Fitting a nanobody to a SapC family protein

Burying a protein surface rewards contact between nonpolar groups but strips water from polar ones, which then need new partners. The site on this SapC family protein from Pseudomonadota posed both problems, since it combined largely nonpolar strands with loops rich in hydrogen-bonding groups.

The target sequence was: MDIKPPYAYQEIVPLTRQHRVVLPEGRKLPLVFRDLTALPLSFTEFAVACRDYPIAFIGAGNNGHFVAMAVLGLENQQNLFVAPDGGWDAAVYLPAYVRRYPFCMTRVTVDGREQAERVACVEQRALSDKGEALYDARGESLPAWDERRKLLFEYETDLQRSEEMCGELAQLQLLETFTMQAVPNQGTPVAMTGMYRVAEEKLAALAPEKLKELAQKGILARVYAHLISLANFGRLLDRRAALAKPAEAATRKPKK

The starting nanobody was: QVQLVESGGGLVQPGGSLRLSCAASRSLNNILFAGWYRQAPGKERESVASHFLFGSDDYADSVKGRFTISRDNAKNTVYLQMNSLKPEDTAVYYCTTQPLFSKRPSWGQGTQVTVSS

Structure prediction before any mutation:
């Protein structure tokens, strides 16, 4: 039985009733999220996430396969939403990808065949005798596990909706490349490539019946949330500048 | 900047198997693409197998069904399992990775695979 860990996980095992799990406290993060530059977003998350994160599409595969991602940094291995104490910024939405950790749903491969049923799994390094139990002595699930299981199931269903949306946007040839380039007053220019956005001109040129279909599927709302979110690249630049000032002050002459 | 070191090459008879390894100096998180390329003497470098972050693995037609790309995130290593090797698979094999939001891939130094009687 072969199990592939999702993005940013190292090794996962099927969850059992006997497992005890170290759960993250509040908004403190496992180290794996401290240097992630982007995270997958699910369909219903677009509305809340577009207020805080740039949402971009990333090509993932040969042709026509795209994933919607919240952009967390301006450079590889940068997460501008992690505070110096390792917590996720309390002023912004915490993505479901982070909130579900250390749990995930995945398909397993048996004898070279991928199975259709998804199995609840857990990051192996989160297992500990000092962790929290998920089931009581009678075999009934505890409230903390019930809450996490509900989130896990809802997120997996919502990710499938995102994949379907991305497939339709690609099929309609609505996704175009764009490059984010920032030239700060001081320091090194930043260029980010390999991102896609919805081409507004092509969207406007769709047949009326197709536009109505996208609206009825809720896709059109997500498209505009995505487009509005792109202004958040400016806020990423502000975050980087704010983090650099304490380091610059430590290496510069004091102000009189 | 990720440094890549390939290993596992060598001399093997037709029909044999080899497993190539590509050890990365840093986490394989934040990559868009990991892949294996090969270059035979006098030929252009060609793609053999590709592993995209969120997609299906892709293979050259000449190796489909015989080669398998995989990775181990805990060990920061990318693998190429090569089965049913043929003389035309003789080449230097290179590992490459490309980070998210960048067009600048990293390349290993290559490992020689020779398939002959």
């Amino acid at each position: 039985m072969d199990i592939k860990p999702p993005y940013a996980y190292q090794e996962i095992v099927p969850l059992t009733r006997q497992h005890r799990v170290v759960l993250p406290e509040g908004r403190k993060l496992p180290l794996v999220f401290r240097d992630l530059t982007a995270l997958p977003l699910s369909f219903t998350e677009f509305a809340v996430a577009c207020r805080d994160y740039p949402i971009a599409f990333i090509g993932a595969g040969n042709n026509g396969h795209f994933v919607a991602m919240a952009v967390l940094g301006l450079e590889n291995q940068q997460n501008l939403f992690v505070a110096p104490d390792g917590g996720w910024d309390a002023a912004v939405y915490l993505p479901a990808y982070v909130r579900r950790y250390p749990f995930c749903m995945t398909r397993v491969t048996v004898d070279g065949r991928e199975q259709a049923e998804r199995v609840a799994c857990v990051e192996q390094r989160a297992l500990s005798d000092k962790g929290e139990a998920l089931y009581d002595a009678r075999g009934e699930s505890l409230p903390a596990w019930d809450e996490r299981r509900k989130l896990l199931f809802e997120y997996e269903t919502d990710l499938q909706r995102s994949e379907e949306m991305c497939g339709e946007l690609a099929q309609l040839q609505l996704l175009e490349t764009f490059t984010m380039q920032a030239v700060p007053n001081q320091g090194t220019p930043v260029a980010m490539t390999g991102m896609y956005r919805v081409a507004e001109e092509k969207l406007a040129a769709l047949a009326p019946e197709k536009l109505k279909e996208l609206a009825q599927k809720g896709i059109l709302a997500r498209v505009y949330a995505h487009l509005i979110s792109l202004a958040n690249f400016g806020r990423l630049l502000d975050r980087r500048a704010a983090l650099a000032k304490p380091a610059e002050a430590a290496t510069r002459k004091p102000k009189k | 900047q990720v440094q890549l070191v390939e290993s596992g090459g060598g001399l093997v008879q037709p029909g044999g198997s080899l497993r190539l390894s590509c050890a990365a100096s840093r986490s394989l998180n934040n990559i868009l693409f990991a892949g294996w390329y090969r270059q035979a003497p006098g030929k252009e470098r060609e793609s053999v197998a590709s592993h995209f972050l969120f997609g299906s693995d892709d293979y050259a037609d000449s190796v489909k069904g015989r080669f398998t790309i995989s990775r181990d995130n805990a060990k920061n290593t990318v693998y190429l399992q090569m089965n049913s090797l043929k003389p035309e698979d003789t080449a230097v094999y290179y590992c490459t990775t490309q980070p998210l939001f960048s067009k600048r891939p990293s390349w290993g130094q290559g490992t020689q695979v020779t398939v002959s009687s």

Residues were numbered sequentially along each chain, without an antibody numbering scheme. All structures and binding effects were computed, and would need confirming by experiment. Each round made replacements in the best design so far, called the reference.

The first round evaluated L32Y, P99L and F101D, and the resulting binder was predicted to be far looser than the reference. No reliable pose emerged. In the binder's CDR3 loop, F101 had lain against target T37, A38, V71, M192 and M195. A charged aspartate probably suited this mostly nonpolar patch poorly, although the other replacements could have contributed.

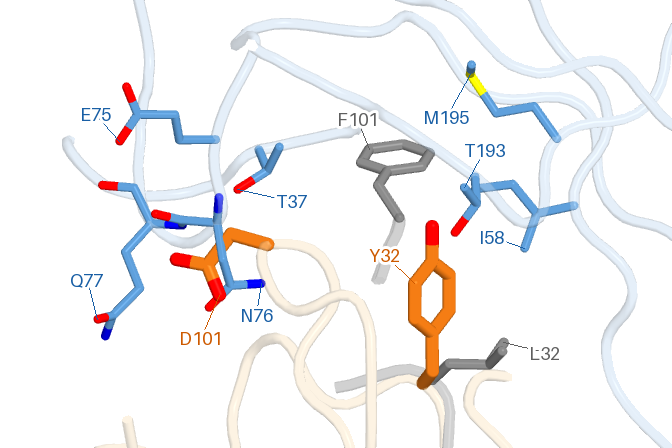
F101D and L32Y laid onto the earlier pose near target T37, I58 and M195, with old side chains gray, new ones orange and target residues blue. These views use one predicted model apiece and draw its polar contacts as dashes; the text goes by what most predictions agree on, which may be fewer bonds.

The predicted grip of the N29W, K103Q variant loosened greatly. In CDR1, the tryptophan left target L36 for Y7 through Q10 and V32, while the glutamine kept the lysine's contact with target T193. Binder N30 and N73 lost hydrogen bonds to target N76 and Y9, suggesting that the bulky ring disturbed nearby polar pairings.

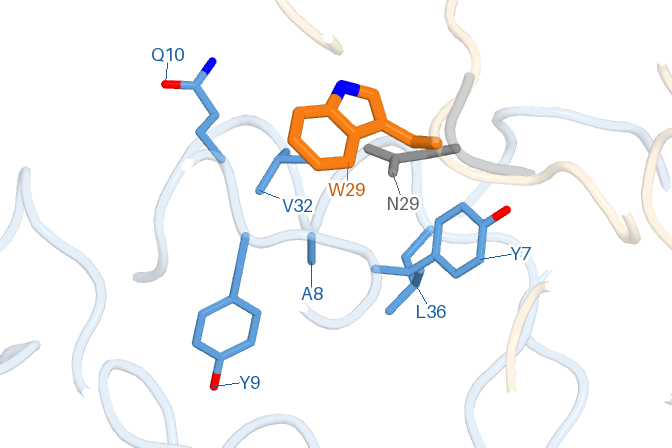
N29W beside target Y7 through Q10, V32 and L36.

Following L53Y, G55R and F101H, the complex showed severely impaired binding in the model, and its pose could not be established. Histidine kept a ring at binder position 101 but made it smaller and more polar. That may have hurt, though the changes in CDR2 could not be excluded.

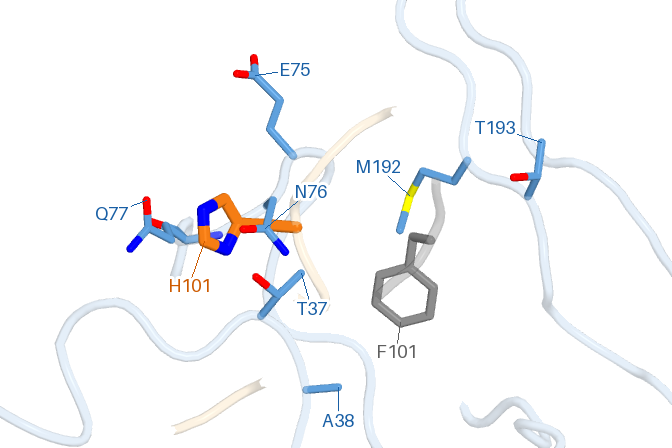
F101H laid onto the earlier pose near target T37, A38 and M192.

What N29F with G55R produced was much weaker predicted binding. The phenylalanine met target A8, V32 and D35, the arginine reached target H65, and the pose shifted. Binder N30 lost hydrogen bonds to target T37 and N76. For a second time, an aromatic residue at position 29 accompanied disruption of its neighbor.

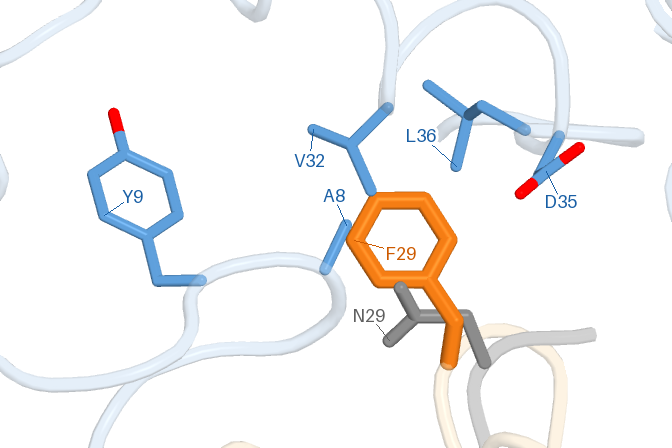
N29F near target A8, V32, D35 and L36.

The next replacement evaluated was F52R, in CDR2, and it gave a tighter predicted binder that became the reference. Arginine rested against target A60 and G61 just as phenylalanine had, so the contacts did not explain the gain. A flexible chain with a polar tip may have suited this loop better.

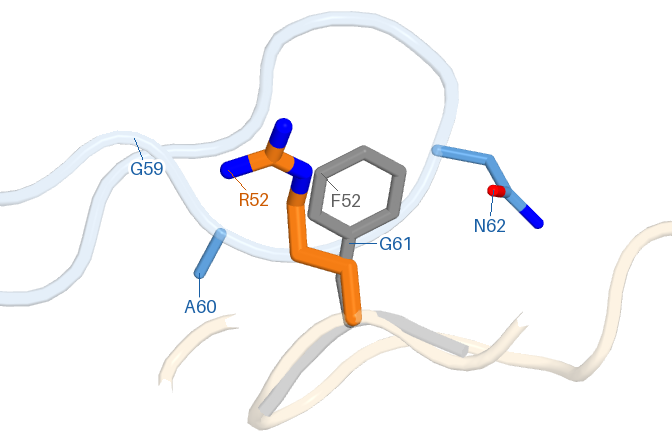
F52R beside target G59 through N62.

The computed grip of the R26H, N30E, F54T variant slackened sharply. Histidine lost the arginine's hydrogen bond to target Q77, and glutamate kept several of the asparagine's bonds but not that to the target D35 backbone. Binder F54 had spanned target Y7, P40, A60, V67 and M69, whereas threonine reached only V67. The pose moved, and lost nonpolar coverage was one plausible cause.

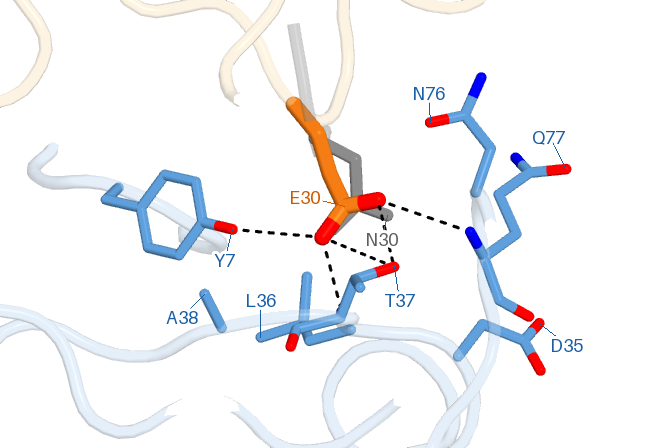
N30E among target Y7, D35 through A38, N76 and Q77.

Following F54L and P99V, modelled binding was greatly impaired. Valine preserved the proline's contact with target N76, but leucine retained only target P40 and V67. Hydrogen bonds gained in CDR1 did not compensate. Because leucine is also nonpolar, the result suggested that position 54 needed the breadth of a ring, although the loss of the rigid proline might also have mattered.

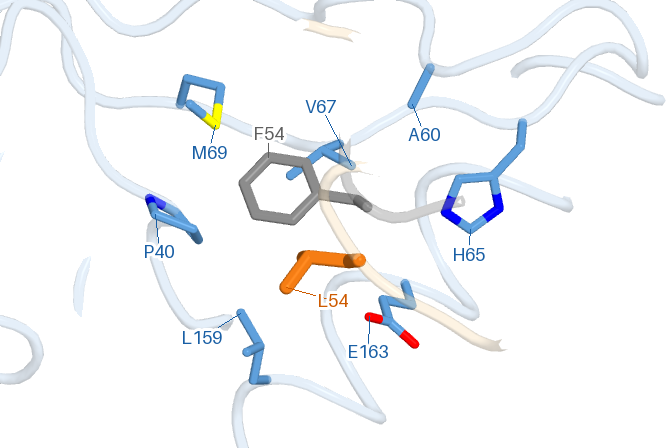
F54L near target P40, A60, V67 and M69.

What G55F alone produced was weaker predicted binding. Glycine had only grazed target G61, whereas phenylalanine covered A60, H65, F66 and V67, and binder R52 lost its contact with G61. In this setting the added contact did not pay, perhaps because the ring crowded the loop or because glycine's backbone freedom was missed.

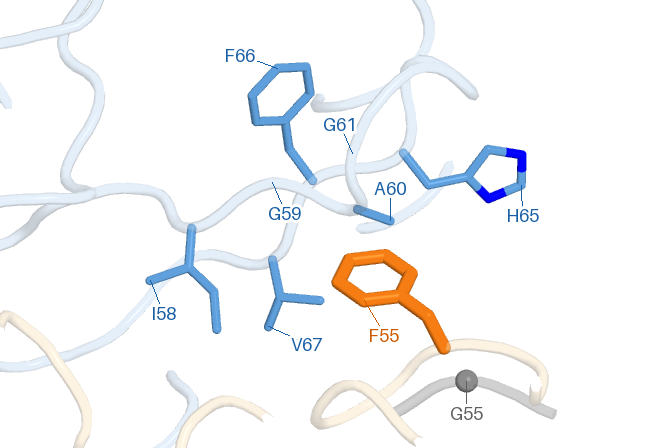
G55F beside target I58 through G61 and H65 through V67.

When K103E was evaluated, the binder was predicted to be about as tight as the reference, which was retained. Both residues touched target T193 and hydrogen-bonded to it through their own backbone. A main-chain bond can survive a change of side chain, which probably explained why reversing the charge mattered so little.

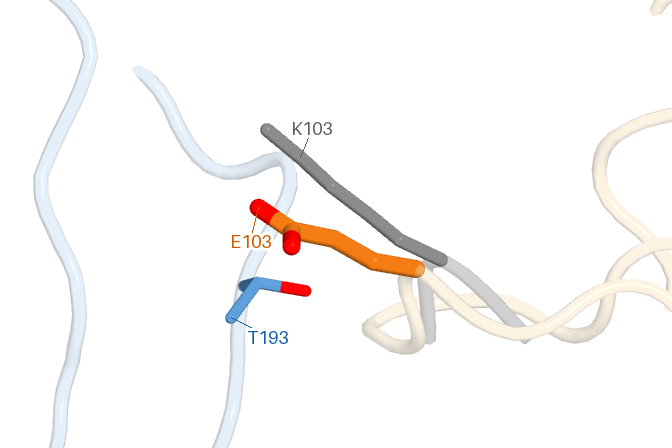
K103E beside target T193.

The expected grip of the N30H, L100V, S102M variant loosened drastically, and no dependable pose was found. Binder L100 and S102 had made only glancing contacts, whereas N30 had hydrogen-bonded to target Y7, T37 and the D35 backbone. An imidazole might not reproduce the geometry of that small amide, making N30H the likeliest, though unproven, cause.

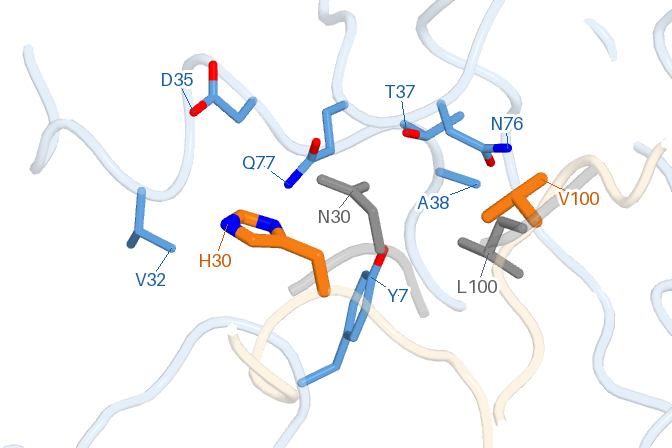
N30H and L100V near target Y7, D35, T37, N76 and Q77.

Following R26N, L32Y and D57E, the complex showed improved predicted binding, and all three replacements entered the reference. Asparagine kept the hydrogen bond to target Q77, while glutamate lost the aspartate's salt bridge to target K4. Leucine had merely brushed target G59, but tyrosine lay against I58 and G59 and hydrogen-bonded to the G59 backbone. A ring bearing a hydroxyl seemed well matched to this strand, although its contribution was not isolated.

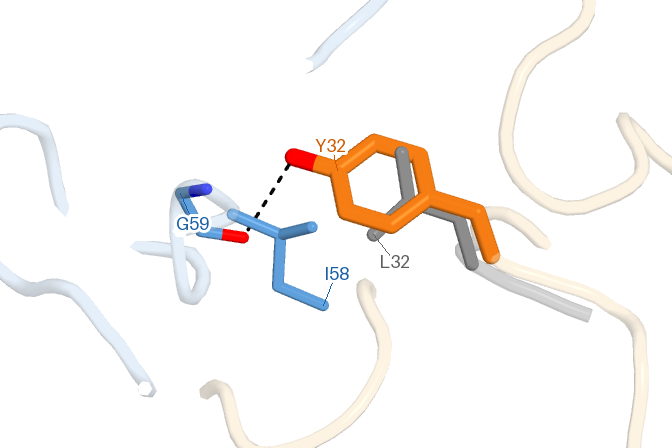
L32Y beside target I58 and G59.

What Y32R produced was weaker computed binding. Arginine gave up the contacts with target I58 and G59, including the hydrogen bond, and only skimmed target G194. This single replacement supported the inference that the tyrosine was useful, and showed that a long polar side chain was no substitute.

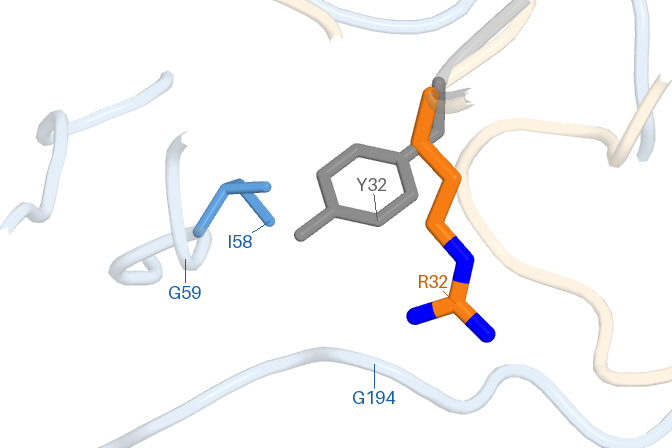
Y32R near target I58, G59 and G194.

The pair A34V and G55F was evaluated next, and the result was a tighter predicted binder that became the reference. Neither alanine nor valine at position 34 made lasting target contact. Phenylalanine covered target A60 and H65 through V67 as before, and now I58 and G59 too, while binder N26 moved its hydrogen bond from target Q77 to N76. Since G55F alone had lowered predicted binding earlier, its effect apparently depended on context, perhaps on V34 or Y32.

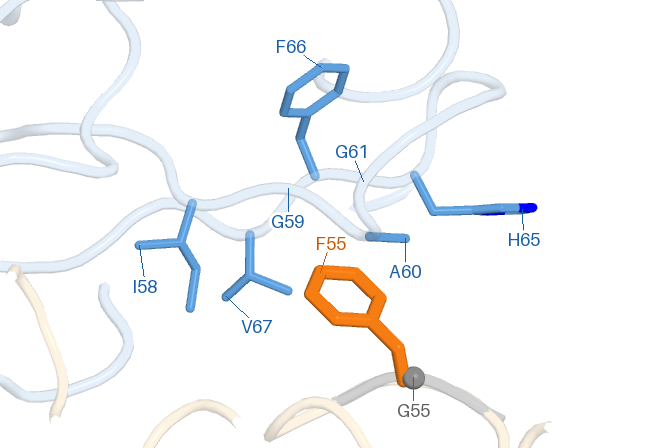
G55F against target I58 through A60 and H65 through V67.

The modelled grip of the N26R, F55G, P99G variant loosened greatly. Arginine lacked the hydrogen bond to target N76, G55 left the phenylalanine's patch largely uncovered, and G99 scarcely reached N76. Binder N29 also lost contacts with target Y7 and A8. Lost packing and added flexibility were both plausible causes, but could not be separated.

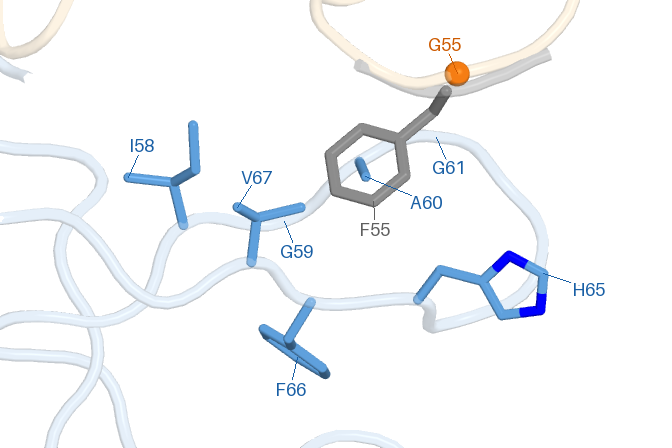
F55G near target I58 through G61 and H65 through V67.

The best design therefore carried R26N, L32Y, A34V, F52R, G55F and D57E. It was predicted to bind far better than the start, with a confidently modelled interface in which E57 did form a salt bridge to target K4.

Its sequence was: QVQLVESGGGLVQPGGSLRLSCAASNSLNNIYFVGWYRQAPGKERESVASHRLFFSEDYADSVKGRFTISRDNAKNTVYLQMNSLKPEDTAVYYCTTQPLFSKRPSWGQGTQVTVSS

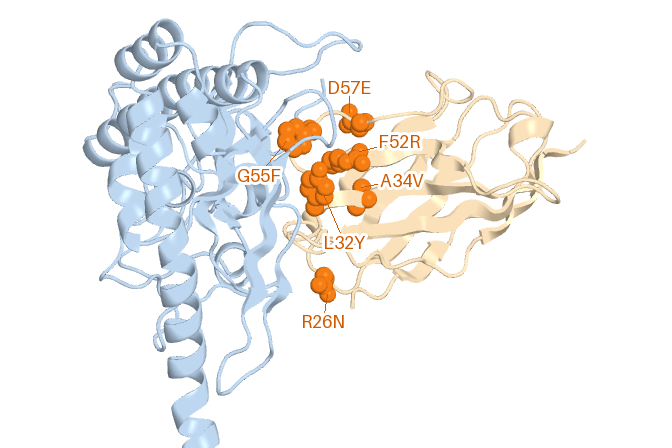
The final complex, with the target pale blue, the binder pale orange and side chains that differ from the start as orange spheres.

Overall, the predictions favored phenylalanines at binder positions 54 and 101, the former over target Y7, P40, V67 and M69 and the latter against A38, V71, M192 and M195. They favored a compact amide at position 30 to bond with target D35 and T37, tyrosine at 32 to reach the target G59 backbone, and arginine at 52. Phenylalanine at 55 was favored only in the company of Y32, V34 and the other retained replacements, while position 103 accepted either charge. The changes to avoid, though seen only in combinations, were aromatic bulk at 29, replacement of N30 or P99, and smaller or more polar side chains at 54 and 101.